# Fitting a minibinder to a CheW-like domain

A proline, the first of three in a row, marks this site on a CheW-like domain-containing protein from unclassified Nitrospinota. Its loop lies beside hydrophobic strands and a short helix.

Target sequence: MNLIVFLLENARYSLDVKNVEEIIPLPYITPLANLPSFIRGIINLRGAAVPVVDLRKRIGLKSKSDELNDTVIIVNFHDTITGLIVDRVLYVIDVYEDQFIPPPEMLNGIDVKYMYAAVQVDKQLTVVLNLDNILTLKEREELLGLDVCHADIG

Starting 73-residue minibinder: SLSKKEIIRIWLEFFLTQPFVQLLSDEEPSEEEFEEFKEKVQKLVDAVKDYFSDEEIEEILEEARNKAKELLQ

This is the structural model for those sequences.
Amino acid sequence: MNLIVFLLENARYSLDVKNVEEIIPLPYITPLANLPSFIRGIINLRGAAVPVVDLRKRIGLKSKSDELNDTVIIVNFHDTITGLIVDRVLYVIDVYEDQFIPPPEMLNGIDVKYMYAAVQVDKQLTVVLNLDNILTLKEREELLGLDVCHADIG
Amino acid sequence: SLSKKEIIRIWLEFFLTQPFVQLLSDEEPSEEEFEEFKEKVQKLVDAVKDYFSDEEIEEILEEARNKAKELLQ
């Protein structure tokens, strides 16, 4: 399994590369009203309107006001194209499932629902995020409805 | 090959580091910020206190604080 490793607030997080379409510098975000607070708005990706998620806010970290060095990871998950705003992309690692350290059950009441497992490589810990809990089915359906209303923002 | 206690310690340190980073990045945290920090830390400690002695908890907290200081440099 290949993981893309990135930073959020000085800690290492990761995603399965199989869900990653591309990585781009943070473009201009068109803000939209009446969205959940973790949705920053939409971006123009080659003429398509793509919603972008503030990952810090989604997983309960302090929101960052400064976007100049931020990166967007474009993911395709359950046929939904979404951008994930991260502080910086670091590298890709190859890992096996027997290296995964799932979160212990006594910590369930702390934002662990977004976290699939931890992996330690070269004395560095990374937490693998659970995309199913980052973007729920209901949230993806709501965002697809916005695509119909706001196609080709540019 | 990792014991349950070792697994809990790994995750505990990861979760504790974030409140320390937030607290230490402020020159003068507000009373609300300090209360939020105490609540986050106490919730984590309460969740695992059956697995660690008070001395071990103090060591883990100090390690998380020191890690947060490193990350802010």
């Amino acid at each position: 399994m290949n993981l893309i490793v990135f930073l959020l607030e000085n800690a290492r997080y990761s995603l399965d590369v199989k869900n990653v379409e591309e990585i781009i510098p943070l473009p201009y975000i068109t803000p939209l009203a009446n969205l959940p607070s973790f949705i920053r708005g939409i971006i123009n990706l080659r003429g398509a309107a793509v919603p972008v998620v503030d990952l810090r806010k989604r997983i309960g970290l302090k929101s960052k006001s400064d976007e100049l060095n931020d990166t967007v990871i474009i993911v395709n998950f359950h046929d939904t194209i979404t951008g994930l705003i991260v502080d910086r992309v670091l590298y890709v690692i190859d890992v096996y499932e027997d290296q995964f350290i799932p979160p212990p059950e006594m910590l369930n009441g702390i934002d662990v629902k977004y976290m699939y497992a931890a992996v330690q490589v070269d004395k560095q810990l990374t937490v693998v995020l659970n995309l199913d809990n980052i973007l729920t089915l209901k949230e993806r359906e709501e965002l697809l409805g916005l695509d119909v209303c706001h196609a080709d923002i540019g | 090959s990792l014991s349950k206690k070792e697994i809990i310690r790994i995750w505990l340190e990861f979760f504790l580091t974030q409140p320390f980073v937030q607290l230490l990045s402020d020159e003068e945290p507000s009373e609300e910020e300090f209360e939020e920090f105490k609540e986050k830390v106490q919730k984590l400690v309460d969740a695992v206190k059956d697995y660690f002695s008070d001395e071990e908890i103090e060591e883990i907290l100090e390690e998380a604080r020191n890690k947060a200081k490193e990350l802010l440099q």

All structures and binding outcomes here were computed, not measured. Each candidate was made from the best design so far, called the reference, and compared with it. Mutated positions always belong to the binder, and the partners they touch belong to the target.

## Around the target's short helix

The first candidate was I7L+A47F+V48I. Binder Ile7 lay against target Ile101, while Ala47 and Val48 grazed target Met106 and Leu107. In this model, the mutations appeared to leave the binder far worse at binding. Leu7 shifted to target Pro102, Phe47 pressed on Met106, Leu107 and Asn108, and Ile48 had no lasting partner. Binder helix 1 lost contacts with target Glu105, Met106 and Met115, suggesting that added bulk levered it out of place.

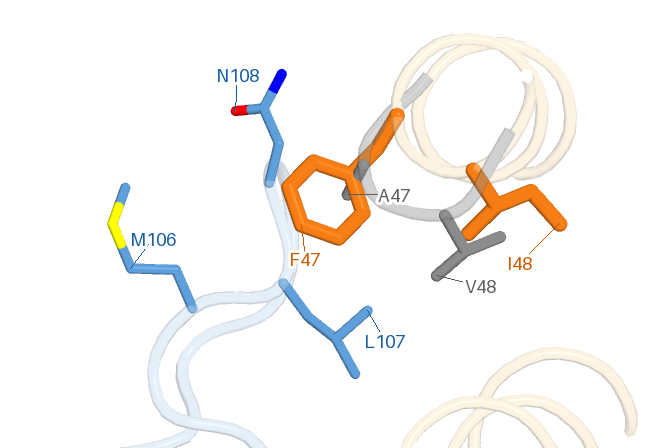
A47F and V48I beside target Met106, Leu107 and Asn108, with old side chains gray, new ones orange and target residues blue. Throughout, dashed lines are the polar contacts of just the one model drawn; the description keeps to bonds found in a majority of the models.

Next came S3T+F15L. Ser3 had no regular partner, and Phe15 touched target Leu107, Val112 and Met115. All told, this variant was predicted to bind more strongly, and it became the reference. Leu15 kept Val112 and Met115, Thr3 stayed free, and binder Ile7 gained target Pro104. The smaller leucine may have let helix 1 settle more comfortably.

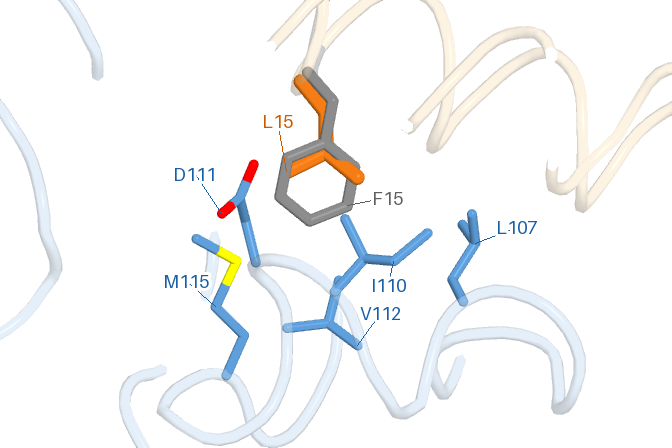
F15L near target Leu107, Val112 and Met115.

## Along binder helix 1 and its flanks

Q22E+K40N replaced a glutamine resting on target Lys62 and a lysine skimming Gly60. Per the model, binding moved neither up nor down, so the reference stayed. Glu22 added a hydrogen bond to the Lys62 backbone, and Asn40 had no stable contact. Competition from water may have made the new bond worth little.

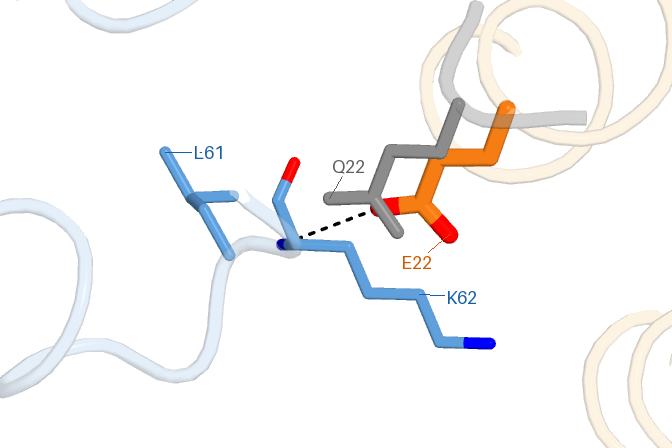
Q22E beside target Leu61 and Lys62.

In W11M+F14A+S25D, the original Trp11 hydrogen-bonded to the backbone of target Ile101 and Pro102 and nestled among the three prolines, Val112, Met115, Ala117, Ala118 and Val127. Phe14 covered target Ala11, Tyr13, Met115, Leu125 and Val127, while Ser25's backbone bonded to Lys64. According to the prediction, the variant bound far worse than the reference. It could not be placed reliably, probably because removing both rings emptied the hydrophobic center of the interface.

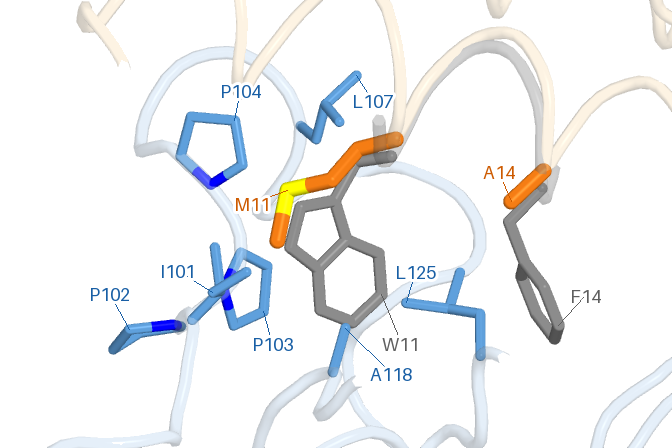
W11M and F14A laid onto the earlier design's pose, near target Ile101 to Pro104, Ala118 and Leu125.

I7T+E36D altered an isoleucine touching target Ile101 and Pro104 and a glutamate salt-bridged to Lys62. With these introduced, predicted affinity held about steady, and neither was kept. Thr7 retained both partners, while the shorter Asp36 lost the bridge, which therefore seemed dispensable.

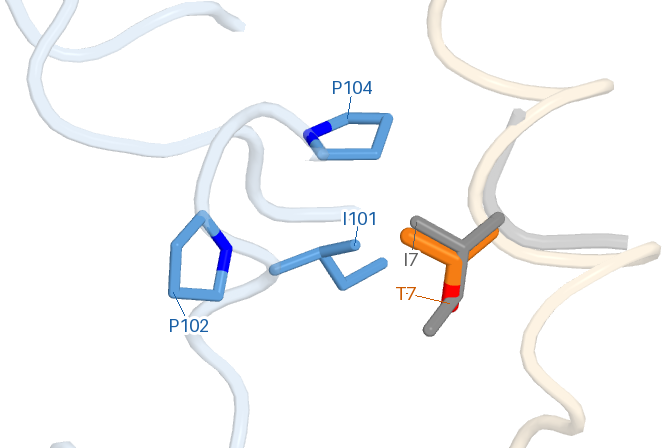
I7T beside target Ile101, Pro102 and Pro104.

I7T+V21I+S25R combined that same threonine with mutations at Val21, which brushed target Glu9 and Asn10, and Ser25, backbone-bonded to Lys64. The result was a tighter predicted binder, and all three were carried forward. Thr7 and Ile21 kept the earlier contacts, but Arg25 formed a salt bridge with target Glu9 and a hydrogen bond to Asn10. Arginine's reach and charge offered the likeliest explanation, although no candidate isolated it.

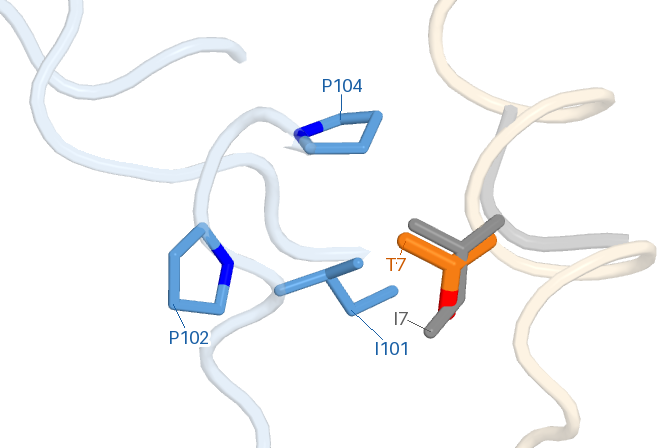
I7T with target Ile101, Pro102 and Pro104.

## The target's strands and adjoining loops

A47L+L72E changed two residues in light contact, Ala47 with target Met106, Leu107 and Ile110, and Leu72 with Asn10. In this model, the pair appeared to weaken binding. Leu47 leaned on Leu107 and Ile110, while Glu72 still only grazed Asn10. Extra bulk at position 47 may again have been unwelcome, though the contacts showed no clear cause.

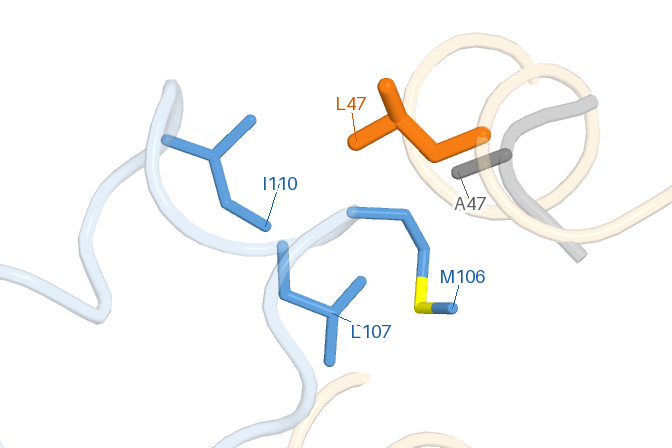
A47L near target Met106, Leu107 and Ile110.

F14L+L72S replaced the ring spanning the target's strands and the leucine at the edge of target Asn10. Overall, this variant was predicted to bind more weakly. Ser72 remained marginal, and Leu14 reached only Leu125 and Val127. Binder Thr7 and Ile10 also lost their packing, so the smaller side chain probably loosened that whole stretch of helix.

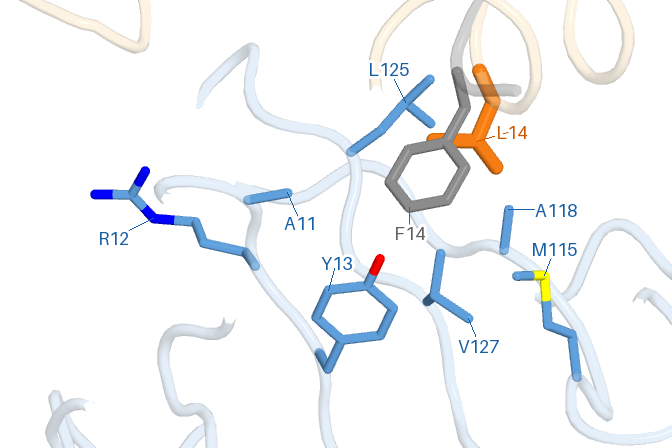
F14L among target Ala11, Tyr13, Met115, Leu125 and Val127.

K4D+L44K changed Lys4, salt-bridged to target Glu105, and Leu44, seated on target Ile110. Per the model, binding stayed roughly level, and the reference stood. Asp4 lost its partner while Lys44 bridged to target Asp111, so gains and losses may have canceled.

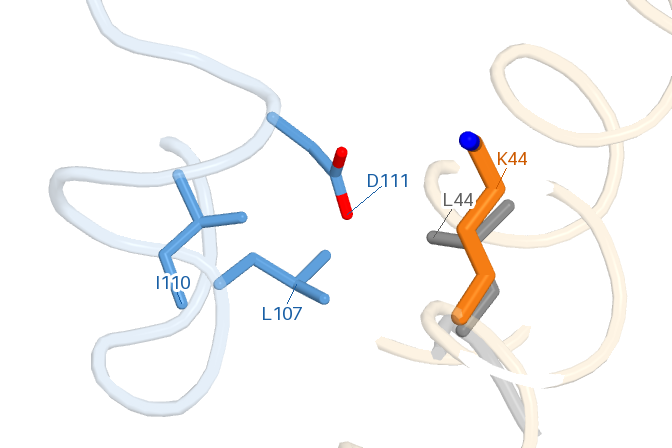
L44K near target Leu107, Ile110 and Asp111.

F14S+Q18N+K43R involved the strand-covering Phe14, along with Gln18 on target Leu61 and Lys43 on target Ile110. The prediction had it binding worse than the reference. Asn18 kept Leu61, but Ser14 scarcely reached Leu125 and Val127, and Arg43 only skimmed Ile110. Binder Trp11 lost target Val127, and binder Leu44 lost Ile110. New polar links to target Lys62 and Asp111 apparently could not repay the lost hydrophobic packing.

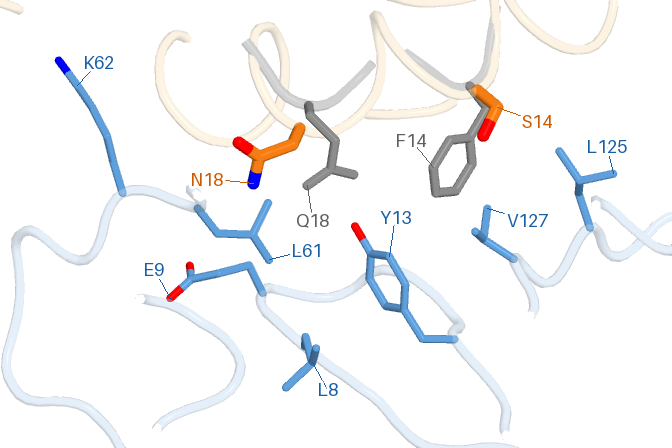
F14S and Q18N near target Tyr13, Leu61, Leu125 and Val127.

## The middle of binder helix 1 and its surroundings

P19A+S53T changed two residues with no persistent target contact. With both introduced, computed affinity rose, making this the reference. Neither new residue engaged the target, but binder Gln18 gained a hydrogen bond to target Tyr13, Gln22 bonded to the backbone of target Lys62, and Arg25 settled against that lysine. Binder Thr7 let go of Pro104. Proline interrupts a helix's backbone hydrogen bonds, so its removal plausibly aligned the neighboring side chains better.

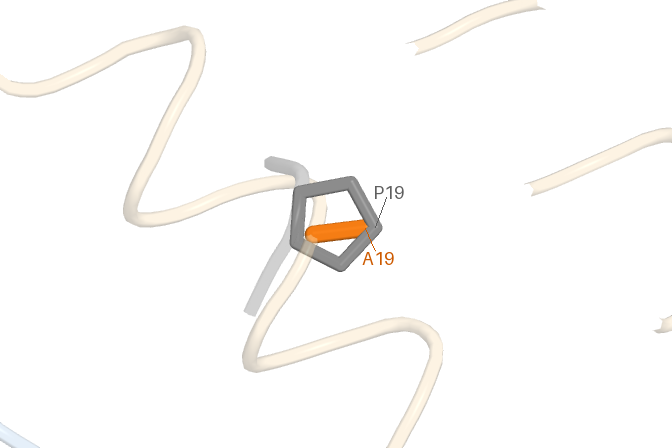
P19A, with no target residue close enough to be drawn.

Before L15F+Q22W+A47W, Leu15 touched target Val112 and Met115, Gln22 engaged Leu61 and the Lys62 backbone, and Ala47 sat on Met106. This combination gave a far looser predicted binder. Phe15 added target Leu107 and Ile110, Trp47 met those same residues and Gly109, and Trp22 lay on Lys62 without the hydrogen bond. Meanwhile, binder Trp11, Phe14 and Arg25 each lost some packing. The large rings probably displaced more valuable contacts.

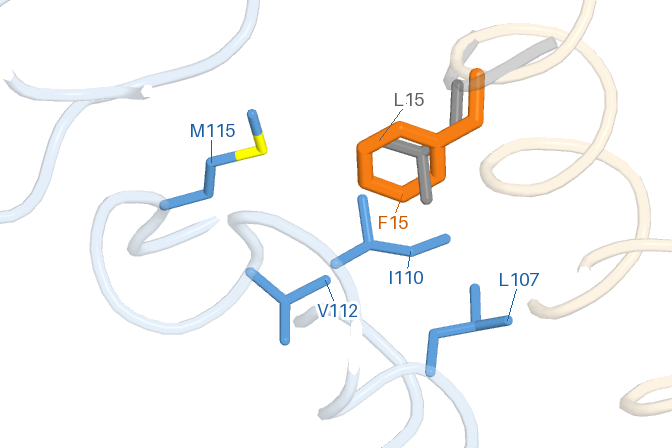
L15F near target Leu107, Ile110, Val112 and Met115.

F14M+R25Q replaced the ring on the strands and the arginine that now bridged to target Glu9, bonded to the Lys62 backbone and lay along Lys62 and Lys64. In this model, the binder appeared far worse for it. Met14 touched target Ala118, Leu125 and Val127 but missed Ala11, Tyr13 and Met115, and Gln25 hardly reached Glu9 or Lys62. Losing the flat ring and losing the charge could both have contributed.

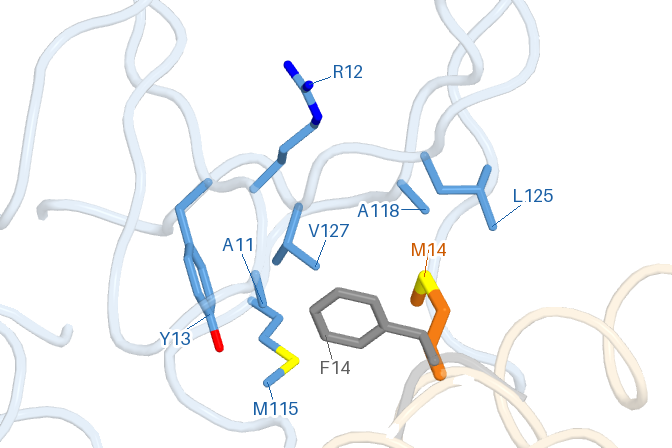
F14M among target Ala11, Tyr13, Met115, Ala118, Leu125 and Val127.

## The polar rim and the proline loop

In I10W+L44K+L71Y, the outgoing Ile10 rested on target Leu125, Leu44 touched Ile110, and Leu71's backbone bonded to Asn10. All told, predicted binding was much weaker. Trp10 reached target Ala118 as well as Leu125, Lys44 bridged to Asp111 in place of binder Lys40, and Tyr71 hydrogen-bonded to Glu9. However, binder Phe14 lost Leu125, and Arg25 lost its bond to Lys62. Since L44K had appeared in a neutral candidate, the two aromatics were the likelier cause.

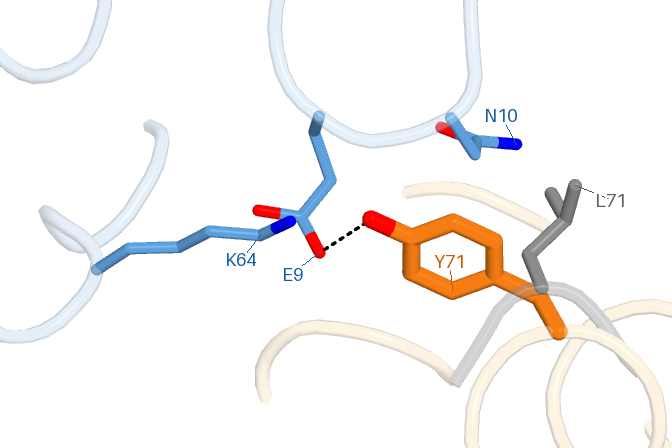
L71Y near target Glu9, Asn10 and Lys64, with the old binder laid onto the new pose.

I8R+W11Q swapped Ile8, which lay on target Pro104 and Met106, and Trp11, tucked against the proline loop. Per the model, binding moved sharply downward. No dependable bound arrangement emerged, presumably because flexible polar side chains suited this hydrophobic surface poorly.

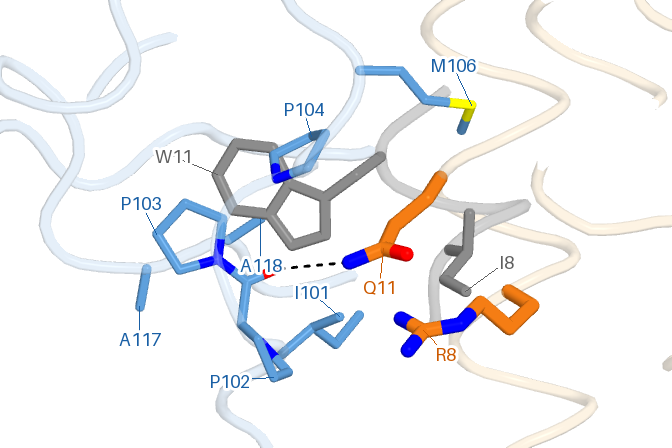
W11Q and I8R near target Ile101 to Pro104, Met106, Ala117 and Ala118.

L15F+R25S restored two starting residues, replacing the leucine on target Val112 and Met115 and the arginine engaging Glu9, Lys62 and Lys64. According to the prediction, it bound worse than the reference. Phe15 regained target Leu107, but Ser25 merely brushed Lys64. Binder Phe14 lost target Ala11, and Lys40 lost its bridge to Asp111. Either reversion could have been responsible.

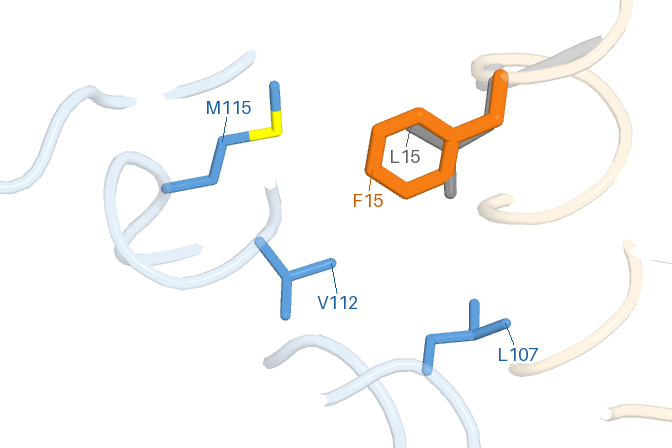
L15F beside target Leu107, Val112 and Met115.

Q22K+R25Y changed the glutamine on target Leu61 and Lys62 and the arginine paired with Glu9. With these in place, modelled affinity fell. Lys22 bonded to the backbone of target Gly60, Tyr25 rested on Glu9 and Lys62, and binder Phe14 again lost Ala11. Tyrosine offered no charge to pair with Glu9, which may explain part of the drop.

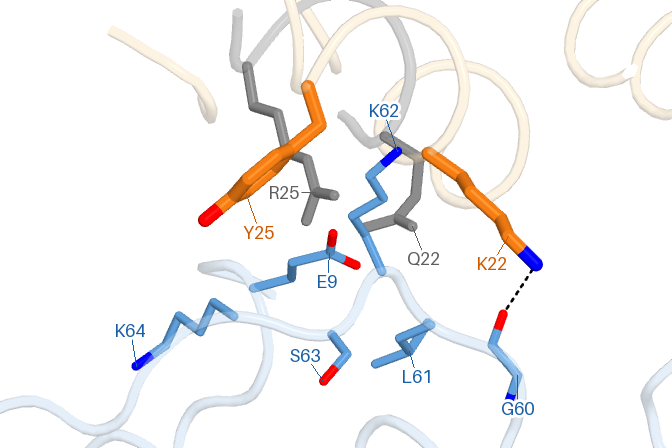
R25Y and Q22K near target Glu9 and Gly60 to Lys64.

## What this target wants

The best design came from the P19A+S53T candidate and carried S3T+I7T+F15L+P19A+V21I+S25R+S53T. It was predicted to bind far better than the start.

Final sequence: SLTKKETIRIWLEFLLTQAFIQLLRDEEPSEEEFEEFKEKVQKLVDAVKDYFTDEEIEEILEEARNKAKELLQ

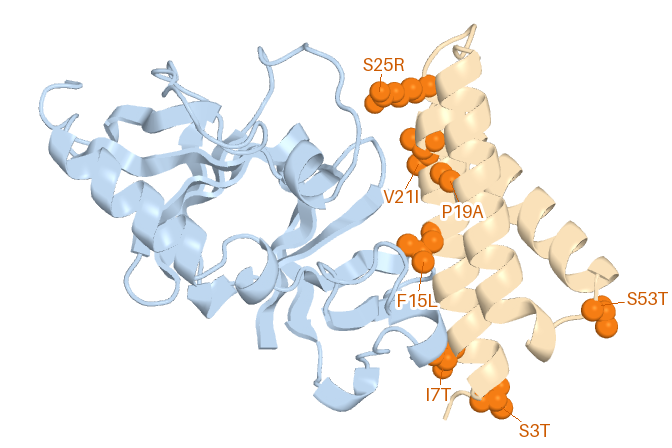
The final complex, with the target pale blue, the binder pale orange and side chains that differ from the start as orange spheres.

The predictions favored an interface carried by binder helix 1, with Trp11 against the target's proline loop and Phe14 across its strands. Every candidate that replaced either ring fared worse, even with another hydrophobic residue. Around that core, they favored a compact leucine at binder position 15, a helix-friendly alanine at 19, hydrogen-bonding glutamines at 18 and 22, and a long, positive arginine at 25 facing target Glu9. Because mutations came in groups, these individual assignments remain inferences.

The salt bridges from binder positions 4 and 36 looked negotiable. The predictions argued against enlarging Ala47 or adding bulky aromatics at binder positions 10, 15, 22 and 71, where the new contacts often came with lost packing at the core.